# Design review: a minibinder against the edge strand and greasy loops of serine O-acetyltransferase

The target was serine O-acetyltransferase from Pseudomonadota, an enzyme that acetylates serine on the route to cysteine. The chosen site posed a mixed chemical problem. One short strand offered backbone groups that a partner strand could pair with, while the loops around it exposed phenylalanine, leucine, isoleucine and proline side chains beside glycines with no side chain at all. A binder therefore had to cover greasy surface and still satisfy polar backbone groups. The structures and binding effects described here are plausible, but all of them are computed predictions, not measurements.

Target sequence: MNFLLFGIEIAVTCKIGPGLFFPHTHGTVIGAYRIGSNAVIYQGVTVGARDLDFTYDEEHRPVLGDDIILGAGSKVLGGINVGNGVVVAANAVLLMSVPDHCTVGGVPAKILKKRVNEA

Starting binder sequence: SSFRKKLLEGVKNVAEAIISSFKNIKDKKSDVKVEKKDGKYRVTMTISLTFKDGKTEEFTPFAFDVSEDDPNNSLKIEGDDFEKLMEYRKKYN

Co-folded model of the target and the binder:
Amino acid sequence: MNFLLFGIEIAVTCKIGPGLFFPHTHGTVIGAYRIGSNAVIYQGVTVGARDLDFTYDEEHRPVLGDDIILGAGSKVLGGINVGNGVVVAANAVLLMSVPDHCTVGGVPAKILKKRVNEA
Amino acid sequence: SSFRKKLLEGVKNVAEAIISSFKNIKDKKSDVKVEKKDGKYRVTMTISLTFKDGKTEEFTPFAFDVSEDDPNNSLKIEGDDFEKLMEYRKKYN
Repeated sequence: MNFLLFGIEIAVTCKIGPGLFFPHTHGTVIGAYRIGSNAVIYQGVTVGARDLDFTYDEEHRPVLGDDIILGAGSKVLGGINVGNGVVVAANAVLLMSVPDHCTVGGVPAKILKKRVNEA
Repeated sequence: SSFRKKLLEGVKNVAEAIISSFKNIKDKKSDVKVEKKDGKYRVTMTISLTFKDGKTEEFTPFAFDVSEDDPNNSLKIEGDDFEKLMEYRKKYN
């Protein structure tokens, strides 16, 4: 029953852009360095350092761009850069930087596809 | 204090990030209070939404204690009001 008592935790140092949306409100911990605009973050997501970290800097905490989608149960860990428009698939464990407009999935997460924006 | 100021800034940033996602409403506002009590800080946030038909709903998604000696100081969003607030976000874009 513990998961019914937990909502969302967000590090007080995390800088978050406008438009933040949580489609479901359970079991998410956000300890990123920065998150851009229009983030969509599903339930059971962890964003933070790979190891115990009290510095809250870019070397240990993820920097996430604009228009990201973090699928349910996904983990985004370490001092990595996640580009704009990245989709992290459900239950993925992302441990490496990702360019803009990629979809990543798996454990450890890999790039599954890259969208090419047409002019 | 420096801790109280940083805590207030963080809570306000999260509040603004969340309420800015509500775009198809008449009005939106938040009020954040941080009070020191027995060596801990009590954080309370109220969000008020006014819809285009003039109806107003009020939510208290944050009401929790934070201690200065906790190295992992995080805002805790819990309870039915945060879930209800996000359900309204789905409904009103």

The 93-residue starting binder met the site with three elements. Its helix 1 laid A17, S20 and S21 along target residues I16 to L20. Its strand 5 paired with the target strand, L75 opposite I10 and I77 opposite I8. Its helix 2 set F82, M86, R89 and K90 against the target's F21, F22, P23, I8 and T25. In addition, P71 and N72, in a binder loop, reached the target's F54 and Y56.

1. G10A was a mutation in the binder's helix 1. Of the two, the parent sequence and the G10A mutant, the better predicted binder was the mutant, by a plain margin. G10 had only grazed the target's V12; A10 made a fuller contact with it, and the binder's N73 also came to rest on V12. The likely reason was the added methyl group, which gave nonpolar V12 something nonpolar to touch. G10A was carried forward into the parent sequence.

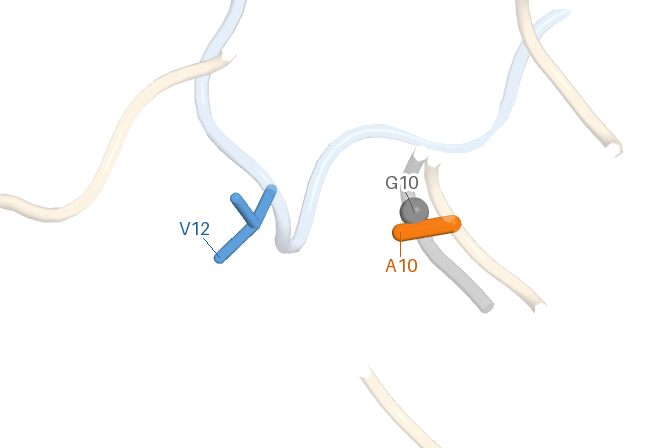
G10A in close-up beside the target's V12, with the old side chain gray, the new one orange and target residues blue. The close-ups each come from a single predicted structure, whose polar contacts are dashed; a bond that most other predictions lack is treated as absent in the text.

2. M86L and K90L both fell in helix 2. Quick pass on the pair: it was predicted to hurt binding badly, and the parent sequence stood. M86 had covered the target's F21, F22 and T25, but L86 kept only T25. The K90 side chain had touched F21 and P23 and hydrogen-bonded to the backbone of P23; L90 only brushed F21. Leucine has no polar group with which to replace that bond, a probable part of the loss, though the two mutations were not separated.

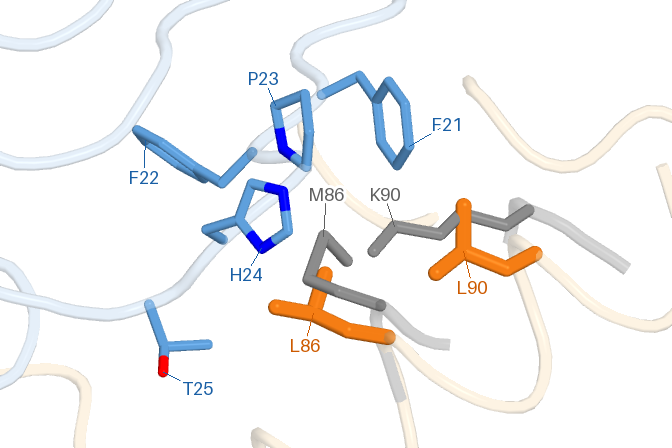
M86L and K90L in close-up, with the target's F21, F22, P23, H24 and T25.

3. M86P tested the same helix 2 position alone. Versus the parent sequence, it was predicted to bind far worse, and it was dropped. P86 touched P23 and T25 of the target but lost M86's contacts with F21 and F22. The neighboring K90 also lost its contact and hydrogen bond with P23, while the binder's I18 gained F22. Proline fits poorly within a helix, so a disturbed helix 2 may have been the cause.

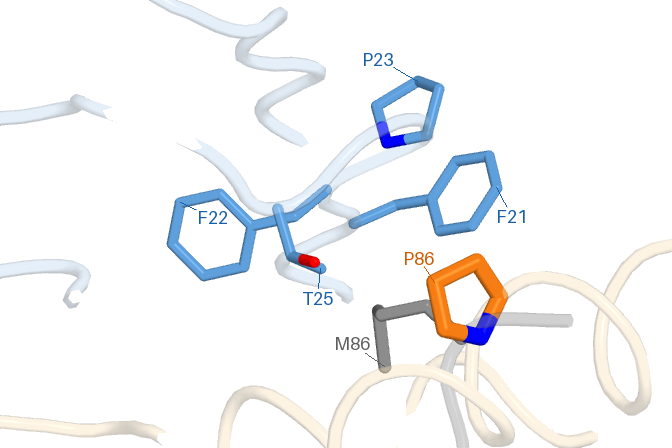
M86P in close-up, with the target's F21, F22, P23 and T25.

4. A17W in helix 1 was combined with N72W in a loop. Within the binding region, the two together were predicted to disfavor binding strongly, so the parent sequence was kept. A17 had sat against the target's I16 and L20, with its backbone hydrogen-bonded to G19 and L20. N72 had touched F54 and hydrogen-bonded to Y56. The mutant complex could not be placed with confidence, so no new contacts could be read. Tryptophan's bulk at the close-fitting position 17 was a plausible problem, but N72W may have shared the blame.

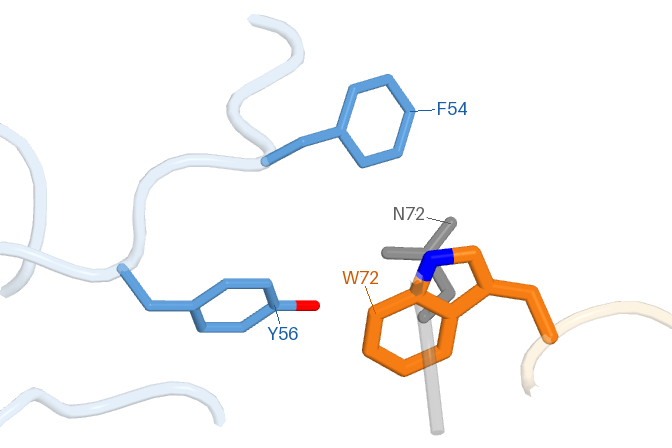
N72W laid onto the earlier design's pose, near the target's F54 and Y56.

5. S20I in helix 1 was paired with N72D in the loop. In simulations of the complex, this mutant was predicted to bind far less favorably than the parent sequence, which stayed in place. The S20 side chain had hydrogen-bonded to the backbone of the target's G19 while resting on P18; N72 had its contacts with F54 and Y56. Again the model gave no trustworthy placement. Isoleucine cannot make the serine's hydrogen bond, which may have mattered, but the effect of N72D was not isolated.

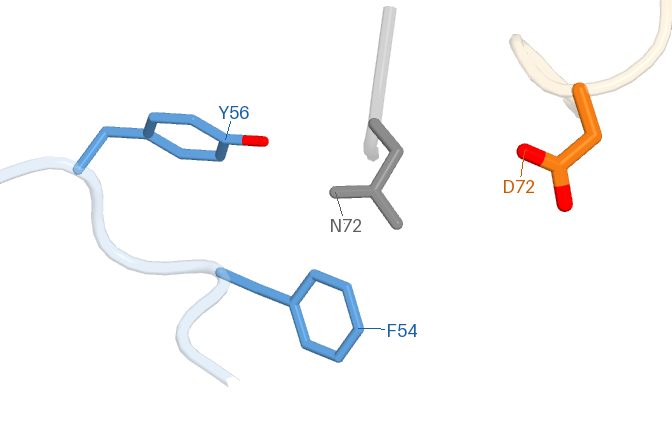
N72D laid onto the earlier design's pose, near the target's F54 and Y56.

6. A17E in helix 1 came together with K76I in strand 5. Of the two, the parent sequence and this mutant, the better predicted binder was the parent sequence, by a wide margin. A17 had its snug place against I16 and L20 of the target, and K76 had lain along E9. With the mutant's binding mode left uncertain, neither new side chain could be assigned a contact. Glutamate is larger than alanine and charged, a poor match for nonpolar I16 and L20, though K76I also gave up a positive charge near E9.

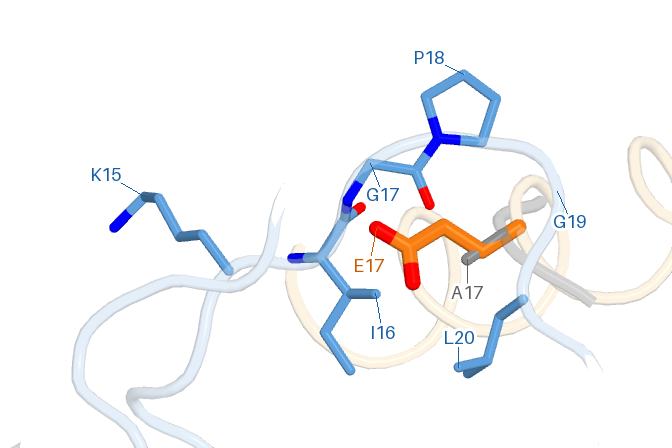
A17E laid onto the earlier design's pose, with target residues K15 through L20.

7. F82D changed one residue in helix 2. Quick pass on F82D: it was predicted to hurt binding severely, and it went no further. F82 had filled a space between the target's I8, F22 and T25. No reliable arrangement emerged for D82. The simplest inference was that a negatively charged side chain suited the nonpolar I8 and F22 badly.

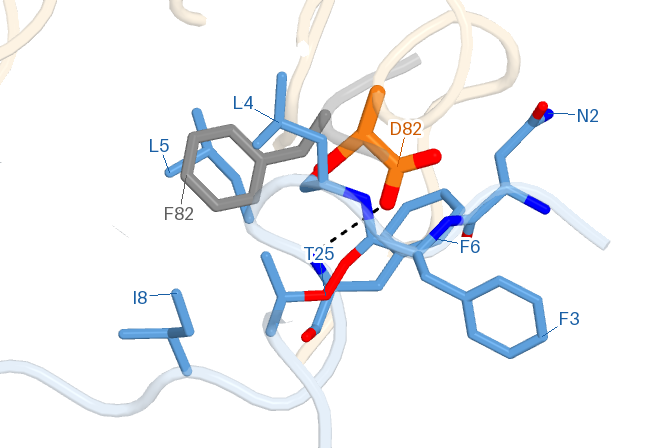
F82D in close-up, with the target's N2 through F6, I8 and T25.

8. E78N, in a loop, was joined to F82M in helix 2. Versus the parent sequence, the pair was predicted to bind better, and both mutations were carried forward. M82 kept T25 but gave up the contacts F82 had made with I8 and F22, and N78 only skimmed L5 and G7, much as E78 had skimmed G7. Elsewhere the binder's I18 reached F22, K76 reached F6, and the I77 backbone bonded to that of G7, while M86 lost T25. Methionine is nonpolar like phenylalanine but more flexible, which may have let the surroundings settle; the share due to E78N was unknown.

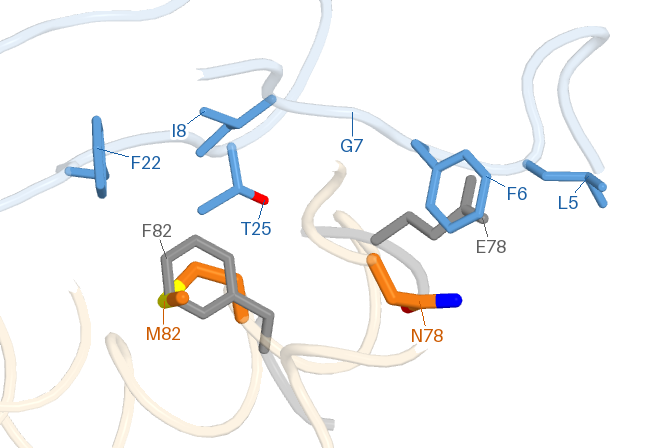
E78N and F82M in close-up, with the target's L5, F6, G7, I8, F22 and T25.

9. A17I returned to helix 1 as a single mutation. Within the binding region, it was predicted to disfavor binding strongly, and the parent sequence held. A17 still touched I16 and L20 and shared backbone hydrogen bonds with G19 and L20. I17 yielded no dependable pose. Because isoleucine is nonpolar, charge could not be the reason here; size was the likelier one, and it would also fit the results for tryptophan and glutamate.

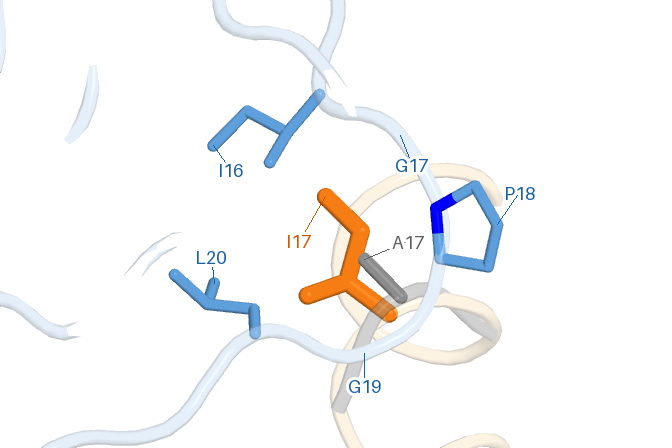
A17I laid onto the earlier design's pose, with target residues I16 through L20.

10. S74Y was a mutation in the loop leading into strand 5. In simulations of the complex, the mutant was predicted to bind about as favorably as the parent sequence, so it was not adopted. S74 had made one hydrogen bond, to the target's E9. Y74 spread over E9, I10, A11, V29, G31 and Y56 and hydrogen-bonded to R61. The contacts did not explain why so much added surface brought no predicted gain.

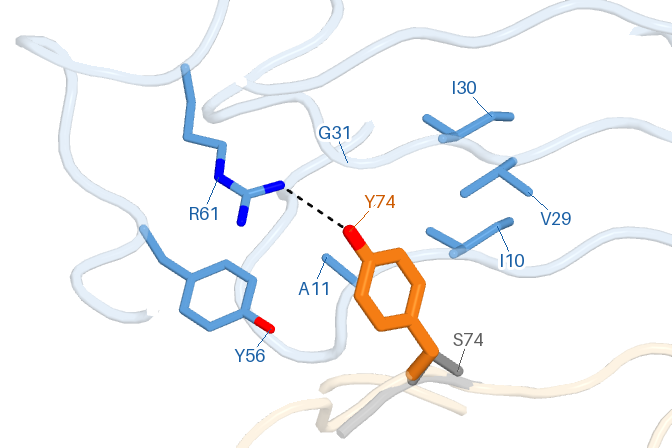
S74Y in close-up, with the target's I10, A11, V29, I30, G31, Y56 and R61.

11. M82A and E83I were neighbors in helix 2. Of the two, the parent sequence and this mutant, the better predicted binder was by far the parent sequence. Both new side chains still touched the target's T25, as M82 and E83 had. What disappeared were hydrogen bonds nearby: the I77 backbone to G7, the G79 backbone to T25, and D80 to H26. Alanine's small size may have left the site underfilled, but E83I was an equally open suspect.

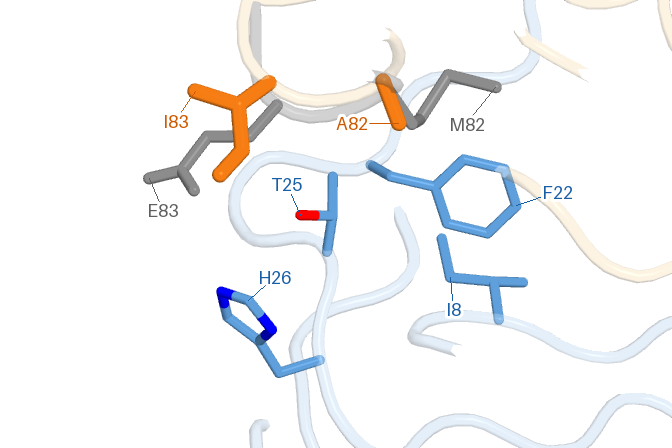
M82A and E83I in close-up, with the target's I8, F22, T25 and H26.

12. A10G restored the original glycine in helix 1, and F62M altered strand 4. Quick pass on the pair: it was predicted to help binding plainly, and both were carried forward. G10 fell back to grazing V12, and I18 lost its contacts with L20 and F22. Neither F62 nor M62 held a steady contact with the target. The contacts therefore did not explain the gain; an effect inside the binder from F62M was possible, but not shown.

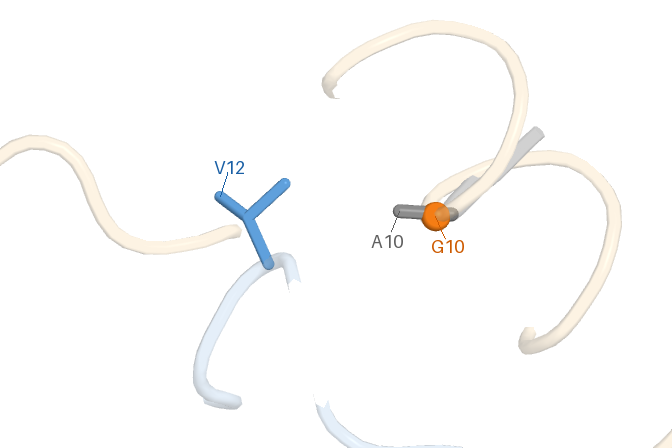
A10G in close-up beside the target's V12.

13. K76I in strand 5 was combined with N78S in the adjoining loop. Versus the parent sequence, the mutant was predicted to bind about equally well, and the parent sequence was retained. K76 had rested on the target's F6; I76 lay against E9 instead. S78 skimmed G7, where N78 had skimmed L5, F6 and G7. The binder gained a backbone hydrogen bond from N73 to V12 and a contact from I77 to I10. Such small exchanges may simply have balanced.

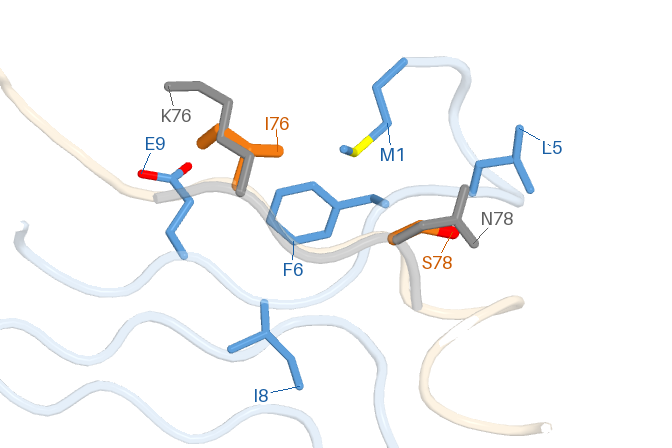
K76I and N78S in close-up, with the target's M1, L5, F6, I8 and E9.

14. L75F in strand 5 was paired with M82F in helix 2. Within the binding region, the two together were predicted to disfavor binding strongly, and neither was kept. F75 held the backbone pairing with I10 and the contact with V12, but lost L75's side-chain contact with I10. F82 regained I8 and F22 alongside T25. The binder's K6 lost V12 and D80 lost its hydrogen bond to H26, while N73 bonded to the V12 backbone and M86 touched T25. These mixed changes did not account for so large a drop.

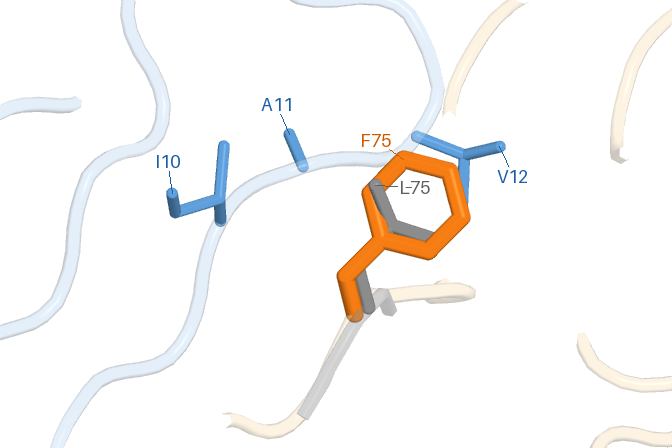
L75F in close-up, with the target's I10, A11 and V12.

15. L75F appeared again, this time with N78D. In simulations of the complex, this mutant was predicted to bind about as favorably as the parent sequence, which remained in place. F75 again kept the I10 backbone pairing and V12. D78 barely met G7, K6 lost V12, N73 gained V12, and K76 touched E9. Since L75F was tolerated here, M82F became the likelier source of the preceding loss, unless N78D had masked a cost.

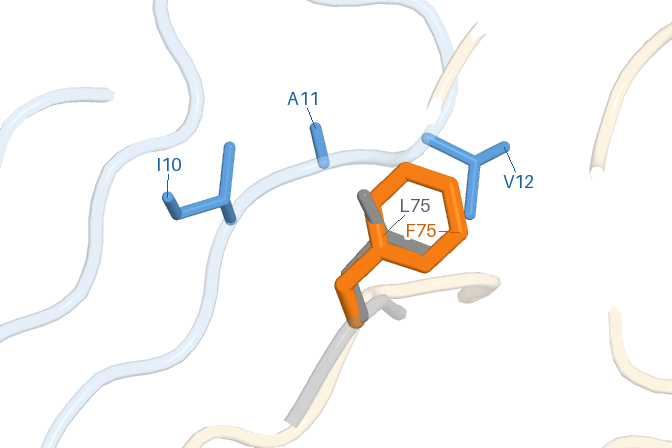
L75F in close-up in the mutant that also carried N78D, with the target's I10, A11 and V12.

16. S74R and L75I were adjacent, at the start of strand 5. Of the two, the parent sequence and this mutant, the better predicted binder was neither; they came out about level. R74 exchanged S74's hydrogen bond with E9 for a salt bridge, as expected from opposite charges. I75 kept L75's contacts with I10 and V12 and its backbone pairing. N72 regained F54 and Y56, but K6 lost V12. The salt bridge brought no visible predicted advantage, and the parent sequence was unchanged.

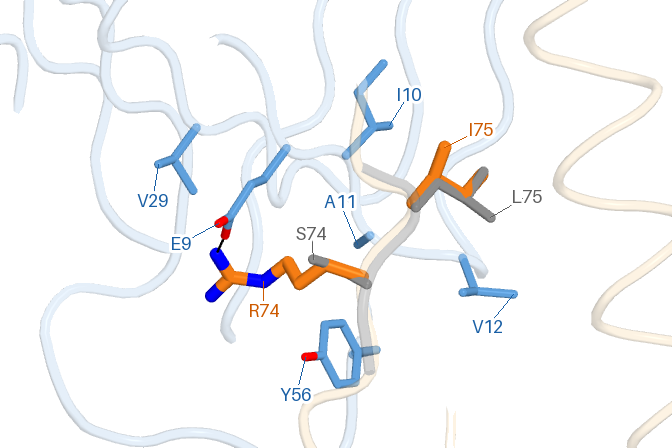
S74R and L75I in close-up, with the target's E9, I10, A11, V12, V29 and Y56.

The overall best was thus the mutant from paragraph 12. It carried E78N, F82M and F62M relative to the starting binder, with glycine back at position 10, and it was predicted to bind far better than that start.

Best binder sequence: SSFRKKLLEGVKNVAEAIISSFKNIKDKKSDVKVEKKDGKYRVTMTISLTFKDGKTEEFTPMAFDVSEDDPNNSLKINGDDMEKLMEYRKKYN

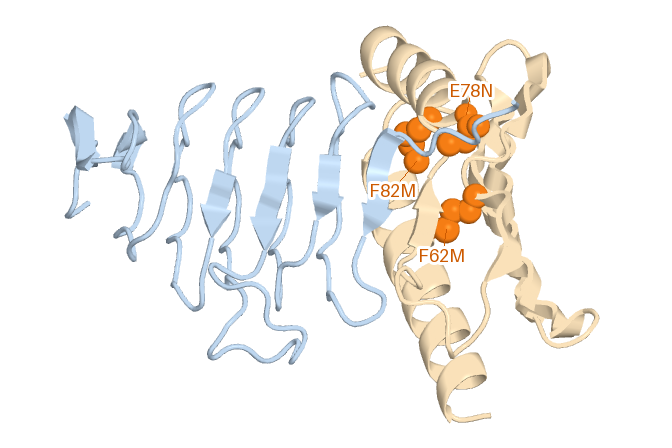
The whole complex, with the target pale blue, the binder pale orange and the side chains that differ from the start shown as orange spheres.

What this target wanted from a binder, as far as the predictions went, was a close helix 1, a paired strand 5 and a nonpolar but adaptable helix 2. Position 17 gave the firmest lesson: the predictions favored small alanine against I16 to L20, and isoleucine failed there even alone. At 82 they favored a sizeable, flexible nonpolar side chain. Aspartate alone was strongly disfavored, while the preference for methionine over phenylalanine or alanine rested on paired mutations. At 86 they favored keeping methionine over F21 and F22, and avoiding proline.

The strand pairing to G7, I8 and I10 was worth preserving. Position 75 appeared to accept leucine, isoleucine or phenylalanine, and 74 accepted serine, tyrosine or arginine, with no reward for extra contacts. Position 78 tolerated asparagine, serine or aspartate, and 76 probably accepted lysine or isoleucine. Position 10 remained unsettled, since alanine helped alone but glycine returned alongside F62M. Keeping S20, N72, E83 and K90 was the cautious choice, because changes there were tested only in pairs that did badly.